Editing a minibinder against the Rad50 ATPase

The binder covered a long strip of Rad50, a DNA double-strand break repair ATPase from Alphaproteobacteria. The strip ran along an extended helix, where nonpolar side chains lay among charged ones, and ended in a hydrophobic groove bordered by loops. No design was made or assayed, so all structures and binding effects here are predictions.

Target sequence: MAGLNAEIRAQSEEAVEEKCRETSEALTAANARMAAYEKEVAVLQRVTTALENARSEAQELYLKPVMAELGPLLRLLFDDVAITFDDKTLLPQTILRNGQEEDVDRLSGGMREQLSVLTRLAFARLLARDGRPAPVILDDALVYSDDDRIEKMFDALHRQSRDQQIIVFSCRQRAFQKLGGNVLQMTDWQP

Starting binder: SFRSLFASLMKPLLRPLMKRALKEAFEIVDELVDDDDDDDDEEEKKRLKAKTKIRLRKMFSPFFS

Predicted complex (target, then binder):
């Protein structure tokens, strides 16, 4: 009886010890896997924060100042106008005009052209305020504009030209003669 | 399109800011991977850094193209 009981205890202790070792190894592996997941989550969280901070900085340093320059120009041509931007891309999505919202990709050719000119003026004005003046180059602009909008556009160009060089390439010479600019052949050291 | 023009004018202004953000994200990845003291497998650390940085470049690619 005593020898058999001692043998049963020895085998039972060996089996328990093996089970303990197996369980400890499984726990260690599970803990390592958890630590790897937690590290991955921490990296993704830090990257997400960096991206959100960069987007917020872009909104404050570039989008808001561009709109501060573009807003007055828009009000010269359009009544009750606003541009809505995508929160993630910071790109224009819709334009609200006279209570009606329209996708910026579905604008008429004339309106798209006018917005394009005004946007180039606004960006150039922003760059000039930051000590980076550059001429605004308009290549055959206003081809699709009606007469009323052409006149309003000339008012915007004239006001902007006080602070900024504007170079226009156009085959509509009669329409641009009223603007009073110098007629130049292209002799270009700017890119 | 108007959206396309706006993007082309905005991207050069955003590019330095996005480049700085990507560099910061790479530094975070390097710091967190190198601080793993439970495993001295330098090859596995290298692989994890490279995999994560490829993913980060893809996330930032709309701002550089």
């Amino acid at each position: 009886m005593a020898g058999l009981n001692a043998e049963i205890r020895a085998q039972s202790e060996e089996a328990v010890e093996e089970k303990c070792r197996e369980t400890s190894e499984a726990l260690t592996a599970a803990n390592a896997r958890m630590a790897a997941y937690e590290k991955e989550v921490a990296v993704l969280q830090r990257v997400t924060t960096a991206l959100e901070n960069a987007r917020s900085e872009a909104q404050e340093l570039y989008l808001k100042p561009v709109m501060a320059e573009l807003g007055p120009l828009l009000r010269l041509l359009f009544d009750d106008v606003a541009i809505t931007f995508d929160d993630k891309t910071l790109l224009p999505q819709t334009i609200l005009r006279n209570g009606q919202e329209e996708d910026v990709d579905r604008l008429s050719g004339g309106m798209r052209e006018q917005l394009s000119v005004l946007t180039r003026l606004a960006f150039a004005r922003l760059l000039a305020r930051d000590g980076r003046p550059a001429p605004v180059i308009l290549d055959d602009a206003l081809v699709y504009s009606d007469d009323d909008r052409i006149e309003k556009m000339f008012d915007a160009l004239h006001r902007q030209s006080r602070d900024q060089q504007i170079i226009v390439f156009s085959c509509r010479q009669r329409a641009f003669q009223k603007l009073g600019g110098n007629v130049l052949q292209m002799t270009d050291w700017q890119p | 399109s108007f959206r396309s023009l706006f993007a082309s004018l905005m991207k050069p202004l955003l590019r330095p800011l996005m480049k700085r953000a990507l560099k910061e994200a790479f530094e975070i990845v390097d710091e967190l991977v190198d601080d793993d003291d439970d495993d001295d497998d330098e090859e596995e650390k290298k692989r994890l850094k490279a995999k994560t940085k490829i993913r980060l470049r893809k996330m930032f690619s709309p701002f550089f193209s």

The 65-residue binder had two helices joined by an acidic loop. Its Phe2, Phe6, Leu9, Met10 and Leu13 lined the groove, and its Arg3 formed salt bridges with target Asp103 and Asp105. The rest of the first helix followed the target's long helix, and the second returned alongside. Below, edited residues belong to the binder and their contact partners to the target.

Variant 1. K11Y replaced a first-helix lysine that had no lasting contact with the target. The predictions made it a likely improvement, and it became the working design. Tyr11 lay against Leu91 and hydrogen-bonded to the backbone of Thr89. Tyrosine probably suited this loop because it offered both a ring for the leucine and a hydroxyl for the exposed backbone.

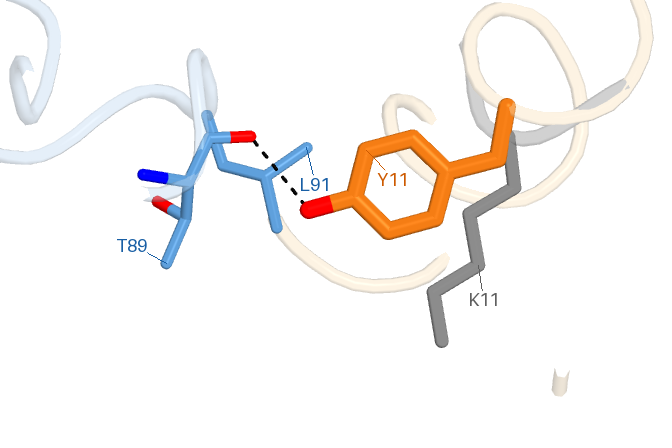
K11Y beside target Thr89 and Leu91, with the old side chain in gray, the new one in orange and target residues in blue. Dashes in these pictures mark polar contacts in a single prediction; a bond that most other predictions lack is treated as absent in the text.

Variant 2. L13F/L48F/F63D changed Leu13, which touched Tyr62 and Phe123, and two second-helix residues: Leu48, against Lys39, and Phe63, which grazed Lys88 and Thr89. This variant lost predicted affinity and was dropped. Phe13 additionally reached Leu126 and Leu127, but Phe48 and Asp63 had no stable partners, and binder Tyr11 lost both loop contacts. Those losses may have outweighed the extra packing.

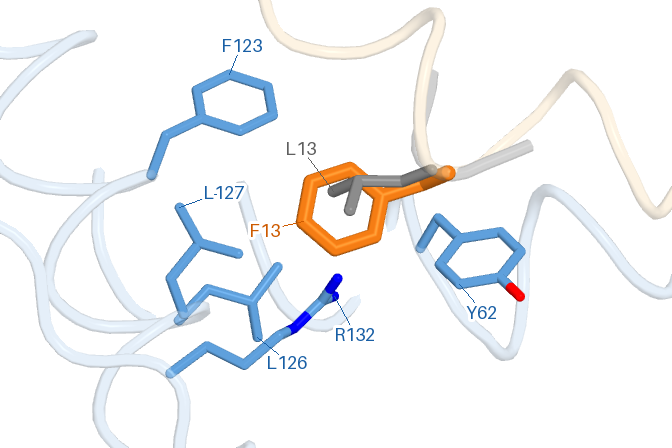
L13F with target Tyr62, Phe123, Leu126 and Leu127.

Variant 3. M10F/L17I altered Met10, seated among Tyr62, Leu63, Val66 and Phe123, and Leu17, which lay on Glu57, Ala58 and Tyr62. With the binder so modified, computed affinity held roughly steady, and neither edit was kept. Phe10 exchanged Val66 for Leu90 and Ile17 added Ala54, apparently trading one adequate hydrophobic fit for another.

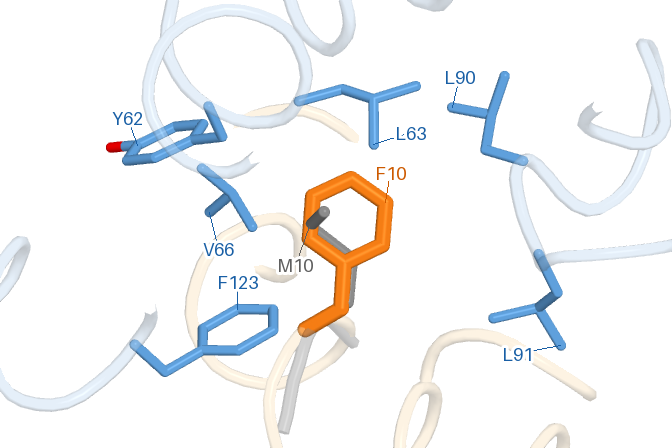
M10F among target Tyr62, Leu63, Val66, Leu90 and Phe123.

Variant 4. A7L/L32E/V33D changed Ala7, against Leu91, and two residues late in the first helix: Leu32, on Val43 and Arg46, and Val33, just brushing Lys39. With these edits the modelled hold on the target was essentially unchanged, and the working design stood. Leu7 still touched only Leu91, and neither new acid found a partner. A salt bridge from binder Glu31 to target Arg46 may have offset the lost packing.

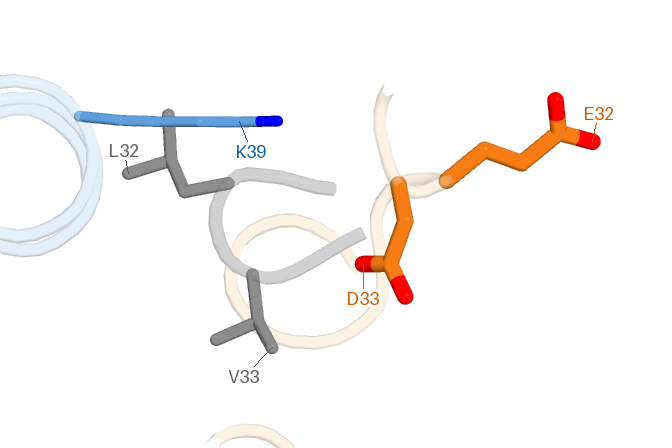
L32E/V33D near target Lys39, with the old binder superimposed on the new pose.

Variant 5. L32I exchanged the leucine on Val43 and Arg46 for its isomer. When it was put into the binder, predicted affinity held, and leucine stayed. Ile32 kept both partners, suggesting that the branching of this side chain mattered little.

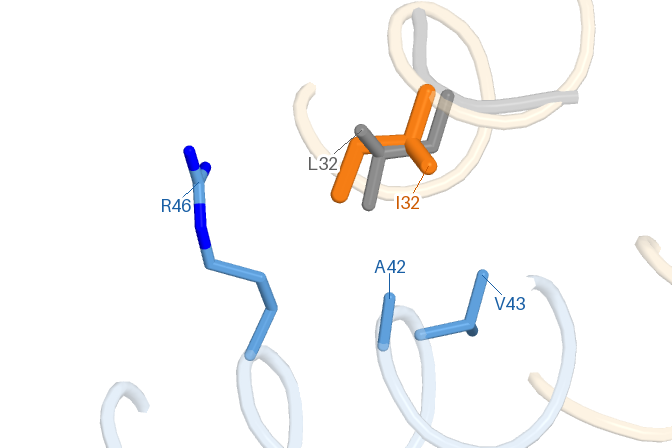
L32I with target Ala42, Val43 and Arg46.

Variant 6. A21L/A25I/D36E enlarged two first-helix alanines that skimmed Ala54 and Val47, respectively, and lengthened the loop aspartate resting on Lys39. The set was predicted to be a wash and was not retained. Leu21 covered Ala50, Leu51 and Ala54, but Ile25 only grazed Leu51 and Glu36 left Lys39. Gains midway along the target helix perhaps cancelled losses near its end.

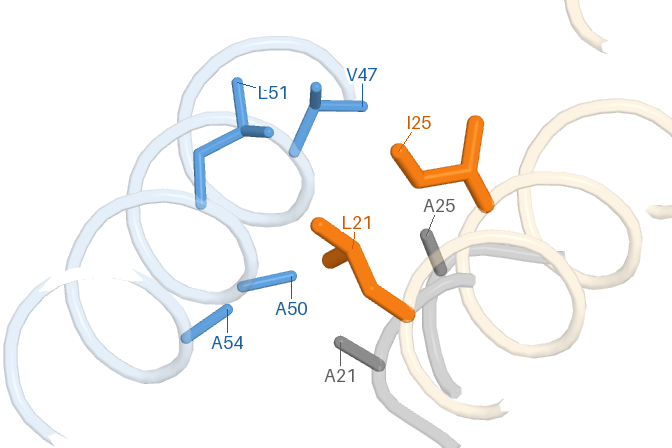
A21L/A25I facing target Val47, Ala50, Leu51 and Ala54.

Variant 7. K51L/F60Y/F63K edited the second helix, where Lys51 formed a salt bridge with target Glu40, Phe60 rested on target Leu51, and Phe63 brushed Lys88 and Thr89. The variant lost affinity in the prediction and was discarded. The new leucine made no lasting contact, Tyr60 kept the same partner, and Lys63 scarcely reached Thr89. Losing the salt bridge, along with nearby packing on target Lys39, was a plausible cause, though no edit was tested alone.

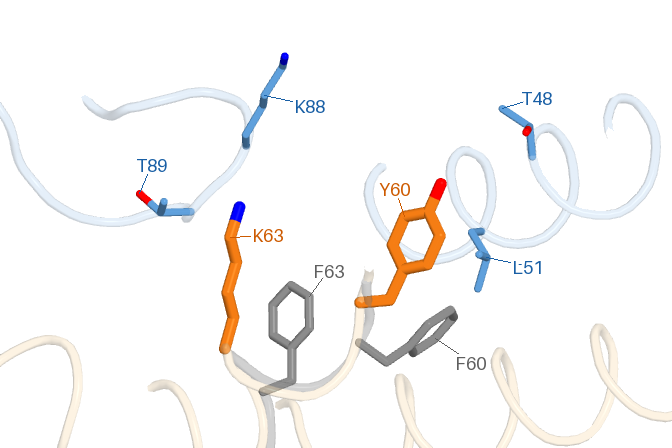
F60Y/F63K with target Thr48, Leu51, Lys88 and Thr89.

Variant 8. Y11W put a larger ring in place of the tyrosine that engaged Thr89 and Leu91. Through this single edit the binder's expected affinity fell, so tyrosine remained. Trp11 kept neither the hydrogen bond nor the packing. The loop seemed to need tyrosine's particular shape and polar tip more than aromatic bulk.

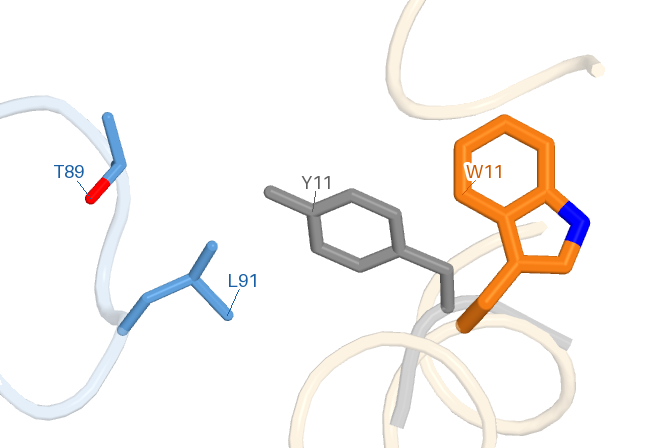
Y11W beside target Thr89 and Leu91.

Variant 9. F6L/L9F/L48F changed Phe6, nestled among Leu63, Val66, Phe85, Pro92, Thr119 and Phe123; Leu9, on Thr119, Arg120 and Phe123; and Leu48, on Lys39. With these edits the predicted hold loosened greatly, and all were rejected. Leu6 no longer reached Leu63, Val66 or Thr119, while Phe9 kept the old partners. Phe48 moved onto Glu40 and Val43, and binder Lys51 lost its salt bridge. An underfilled groove at position 6 was the most obvious explanation, but the other edits could have contributed.

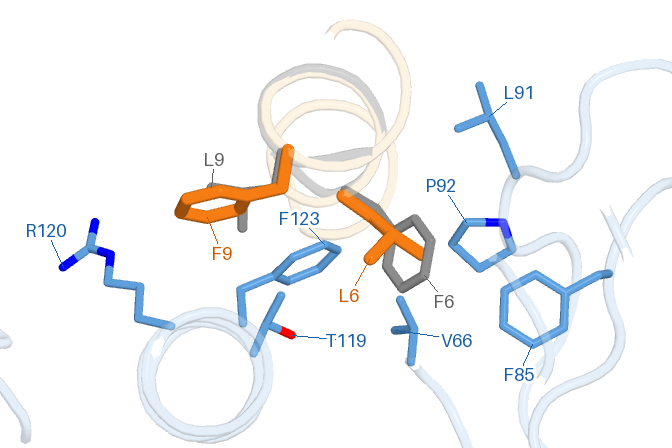
F6L/L9F among target Val66, Phe85, Pro92, Thr119, Arg120 and Phe123.

Variant 10. L17R/T52Y replaced the leucine on Glu57, Ala58 and Tyr62 and a second-helix threonine that hardly reached Val43. When both went into the binder, computed affinity stayed about level, and neither was adopted. Arg17 formed a salt bridge with Glu57 but gave up the other two partners, while Tyr52 lay against Glu40 and Val43. The new contacts seemingly just repaid the lost ones.

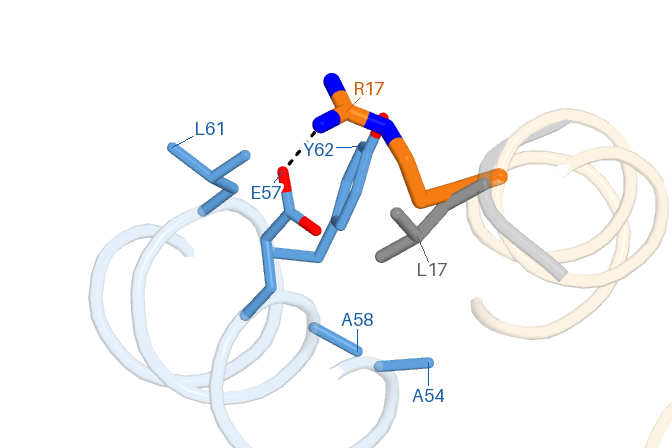
L17R with target Ala54, Glu57, Ala58 and Tyr62.

Variant 11. F2Y added a hydroxyl to the ring touching Ile83, Pro92, Val104 and Leu115 at the end of the groove. By prediction it was likely a wash, and phenylalanine stayed. Tyr2 left Ile83, reached Ser116 and Thr119, and made a hydrogen bond to Thr119 and a backbone one to Asp105. The cost of taking a hydroxyl out of water may have consumed the benefit.

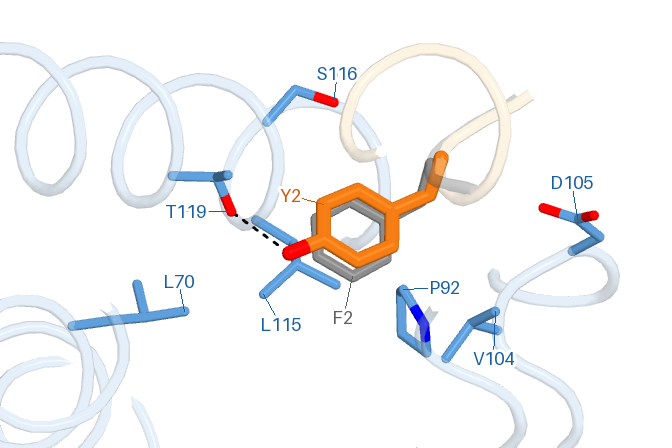
F2Y among target Pro92, Val104, Asp105, Leu115, Ser116 and Thr119.

Variant 12. L5M/V33I/E44Q changed Leu5, on Ser116; Val33, at the fringe of Lys39; and Glu44, a second-helix residue without a regular partner. The variant roughly kept its predicted affinity and was not carried forward. Met5 added Thr119, while Ile33 and Gln44 merely skimmed Val43 and Ala36, respectively. These contacts were probably too peripheral to matter much.

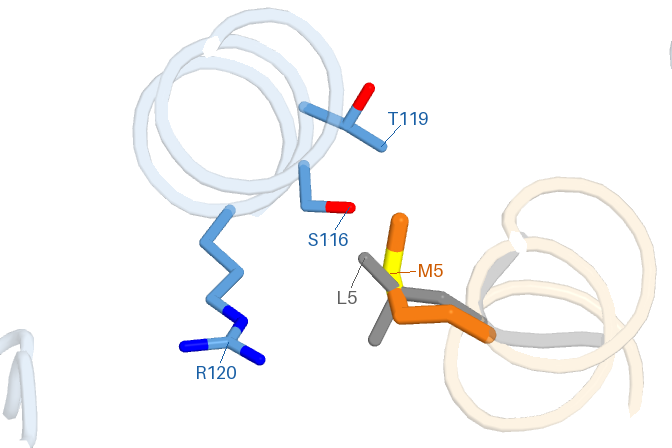
L5M near target Ser116, Thr119 and Arg120.

Variant 13. M10F/Y11F/L14N altered Met10 in the groove, Tyr11 on Thr89 and Leu91, and Leu14 on Ala58 and Tyr62. Modified in this way, the binder fell in modelled affinity, and the working design stood. Phe10 again traded Val66 for Leu90, Phe11 kept Leu91 without the hydrogen bond, and Asn14 lost Ala58. Since M10F had been tolerated in variant 3, suspicion rested on the missing hydroxyl and on the polar amide in a nonpolar site.

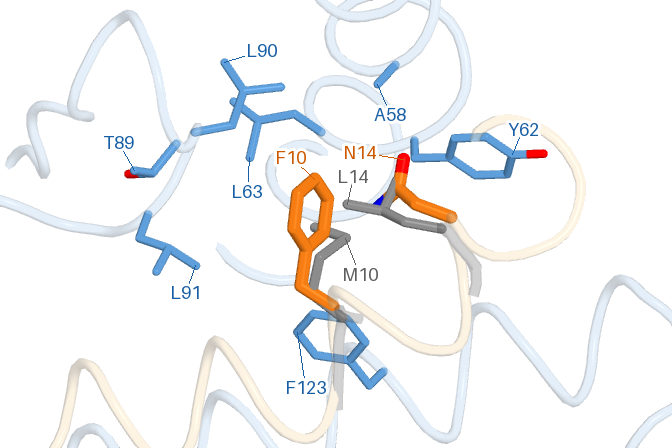
M10F/L14N with target Ala58, Tyr62, Leu63, Leu90 and Phe123.

Variant 14. V33I/D40L/F63Y replaced three marginal residues: Val33 grazed Lys39, Asp40 in the loop had no stable contact, and Phe63 brushed Lys88 and Thr89. With these edits the predicted hold tightened, and this became the working design. Ile33 settled on Val43, Leu40 lightly touched Lys39, and Tyr63 hydrogen-bonded to target Arg55 and the backbone of Lys88. That bridge between the target's helix and loop was an attractive explanation, although no variant isolated it.

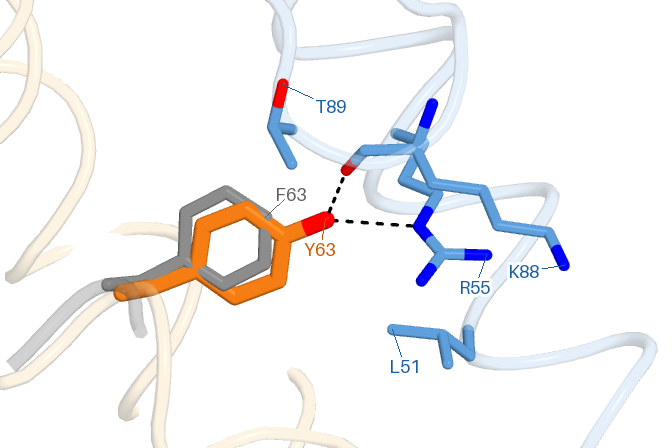
F63Y with target Leu51, Arg55, Lys88 and Thr89.

Variant 15. L17I, now alone, changed a leucine that in this design lay on Ala54, Glu57 and Ala58. When it was introduced, expected affinity held, and leucine was retained. Ile17 kept those partners and added Tyr62. Together with variants 3 and 10, this suggested a permissive position.

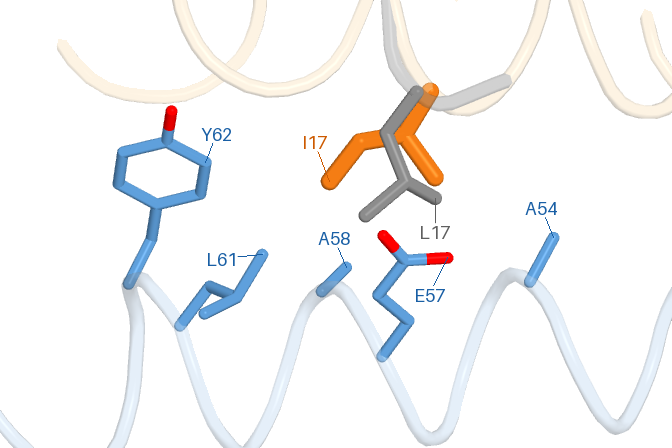
L17I with target Ala54, Glu57, Ala58 and Tyr62.

Variant 16. L14I/L22E changed two first-helix leucines: Leu14, against Ala58 and Tyr62, and Leu22, which had no lasting target contact. The pair was a predicted improvement, and both edits entered the working design. Ile14 kept the same partners and Glu22 made none, so the local contacts did not explain the gain. Farther away, binder Asp38 and Leu40 closed onto target Lys39.

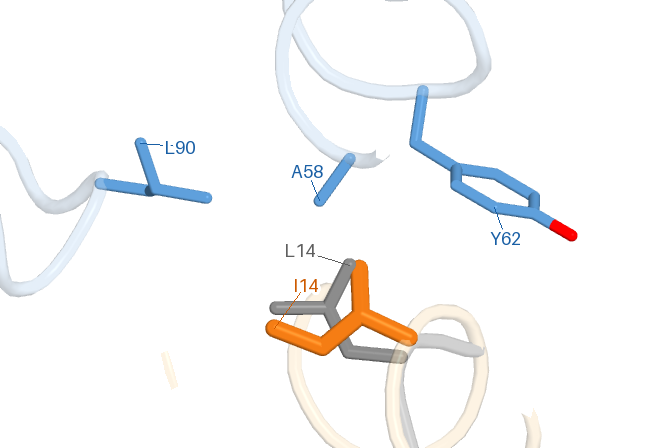
L14I beside target Ala58, Tyr62 and Leu90.

Variant 17. F2Y was tried in the new working design, where Phe2 touched Pro92, Val104 and Leu115. The variant kept about the same computed affinity and was not adopted. Tyr2 again reached Ser116 and hydrogen-bonded to Thr119, while binder Leu9 lost its contact with that threonine. As before, the added bond seemed to bring no net benefit.

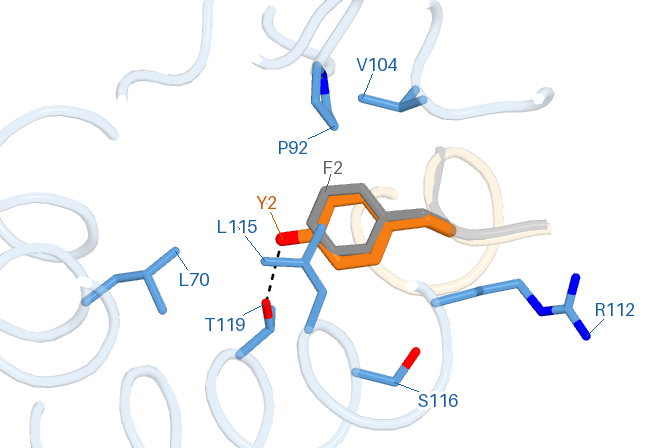
F2Y among target Pro92, Val104, Leu115, Ser116 and Thr119.

The best design was variant 16, which carried K11Y/L14I/L22E/V33I/D40L/F63Y. It was predicted to bind far better than the starting binder, and its interface was modelled with confidence.

Final binder: SFRSLFASLMYPLIRPLMKRAEKEAFEIVDELIDDDDDDLDEEEKKRLKAKTKIRLRKMFSPYFS

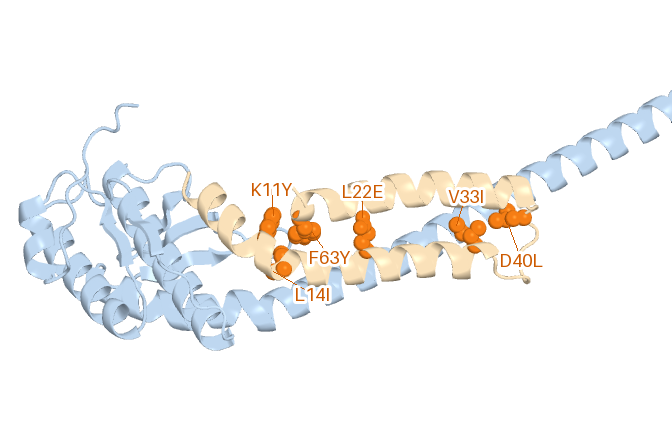
The final complex, with the target in pale blue, the binder in pale orange and side chains that differ from the start as orange spheres.

Against this target, the predictions favored a hydrophobic helical face in the groove, built from binder Phe2, Phe6, Leu9, Met10 and Leu13, with an aliphatic residue at 14. They also favored tyrosines at 11 and 63, able to hydrogen-bond to the backbone of the target's Lys88–Thr89 loop, with the cleaner evidence at 11. Along the target's long helix, the best design laid Leu32, Ile33, Leu56, Met59 and Phe60 on nonpolar side chains. Its Arg3, Arg20, Lys51 and Arg55 paired with target acids, and its Asp38 with target Lys39, though most of these charges were never varied.

The predictions argued directly against tryptophan at binder position 11. Less certainly, because the edits came in groups, they argued against shrinking Phe6, removing the Tyr11 hydroxyl, making 14 polar, placing phenylalanine at 48, giving up Lys51 or charging 63. Extra packing or an extra hydrogen bond at tolerant positions such as 2, 5 and 17 brought no clear predicted gain.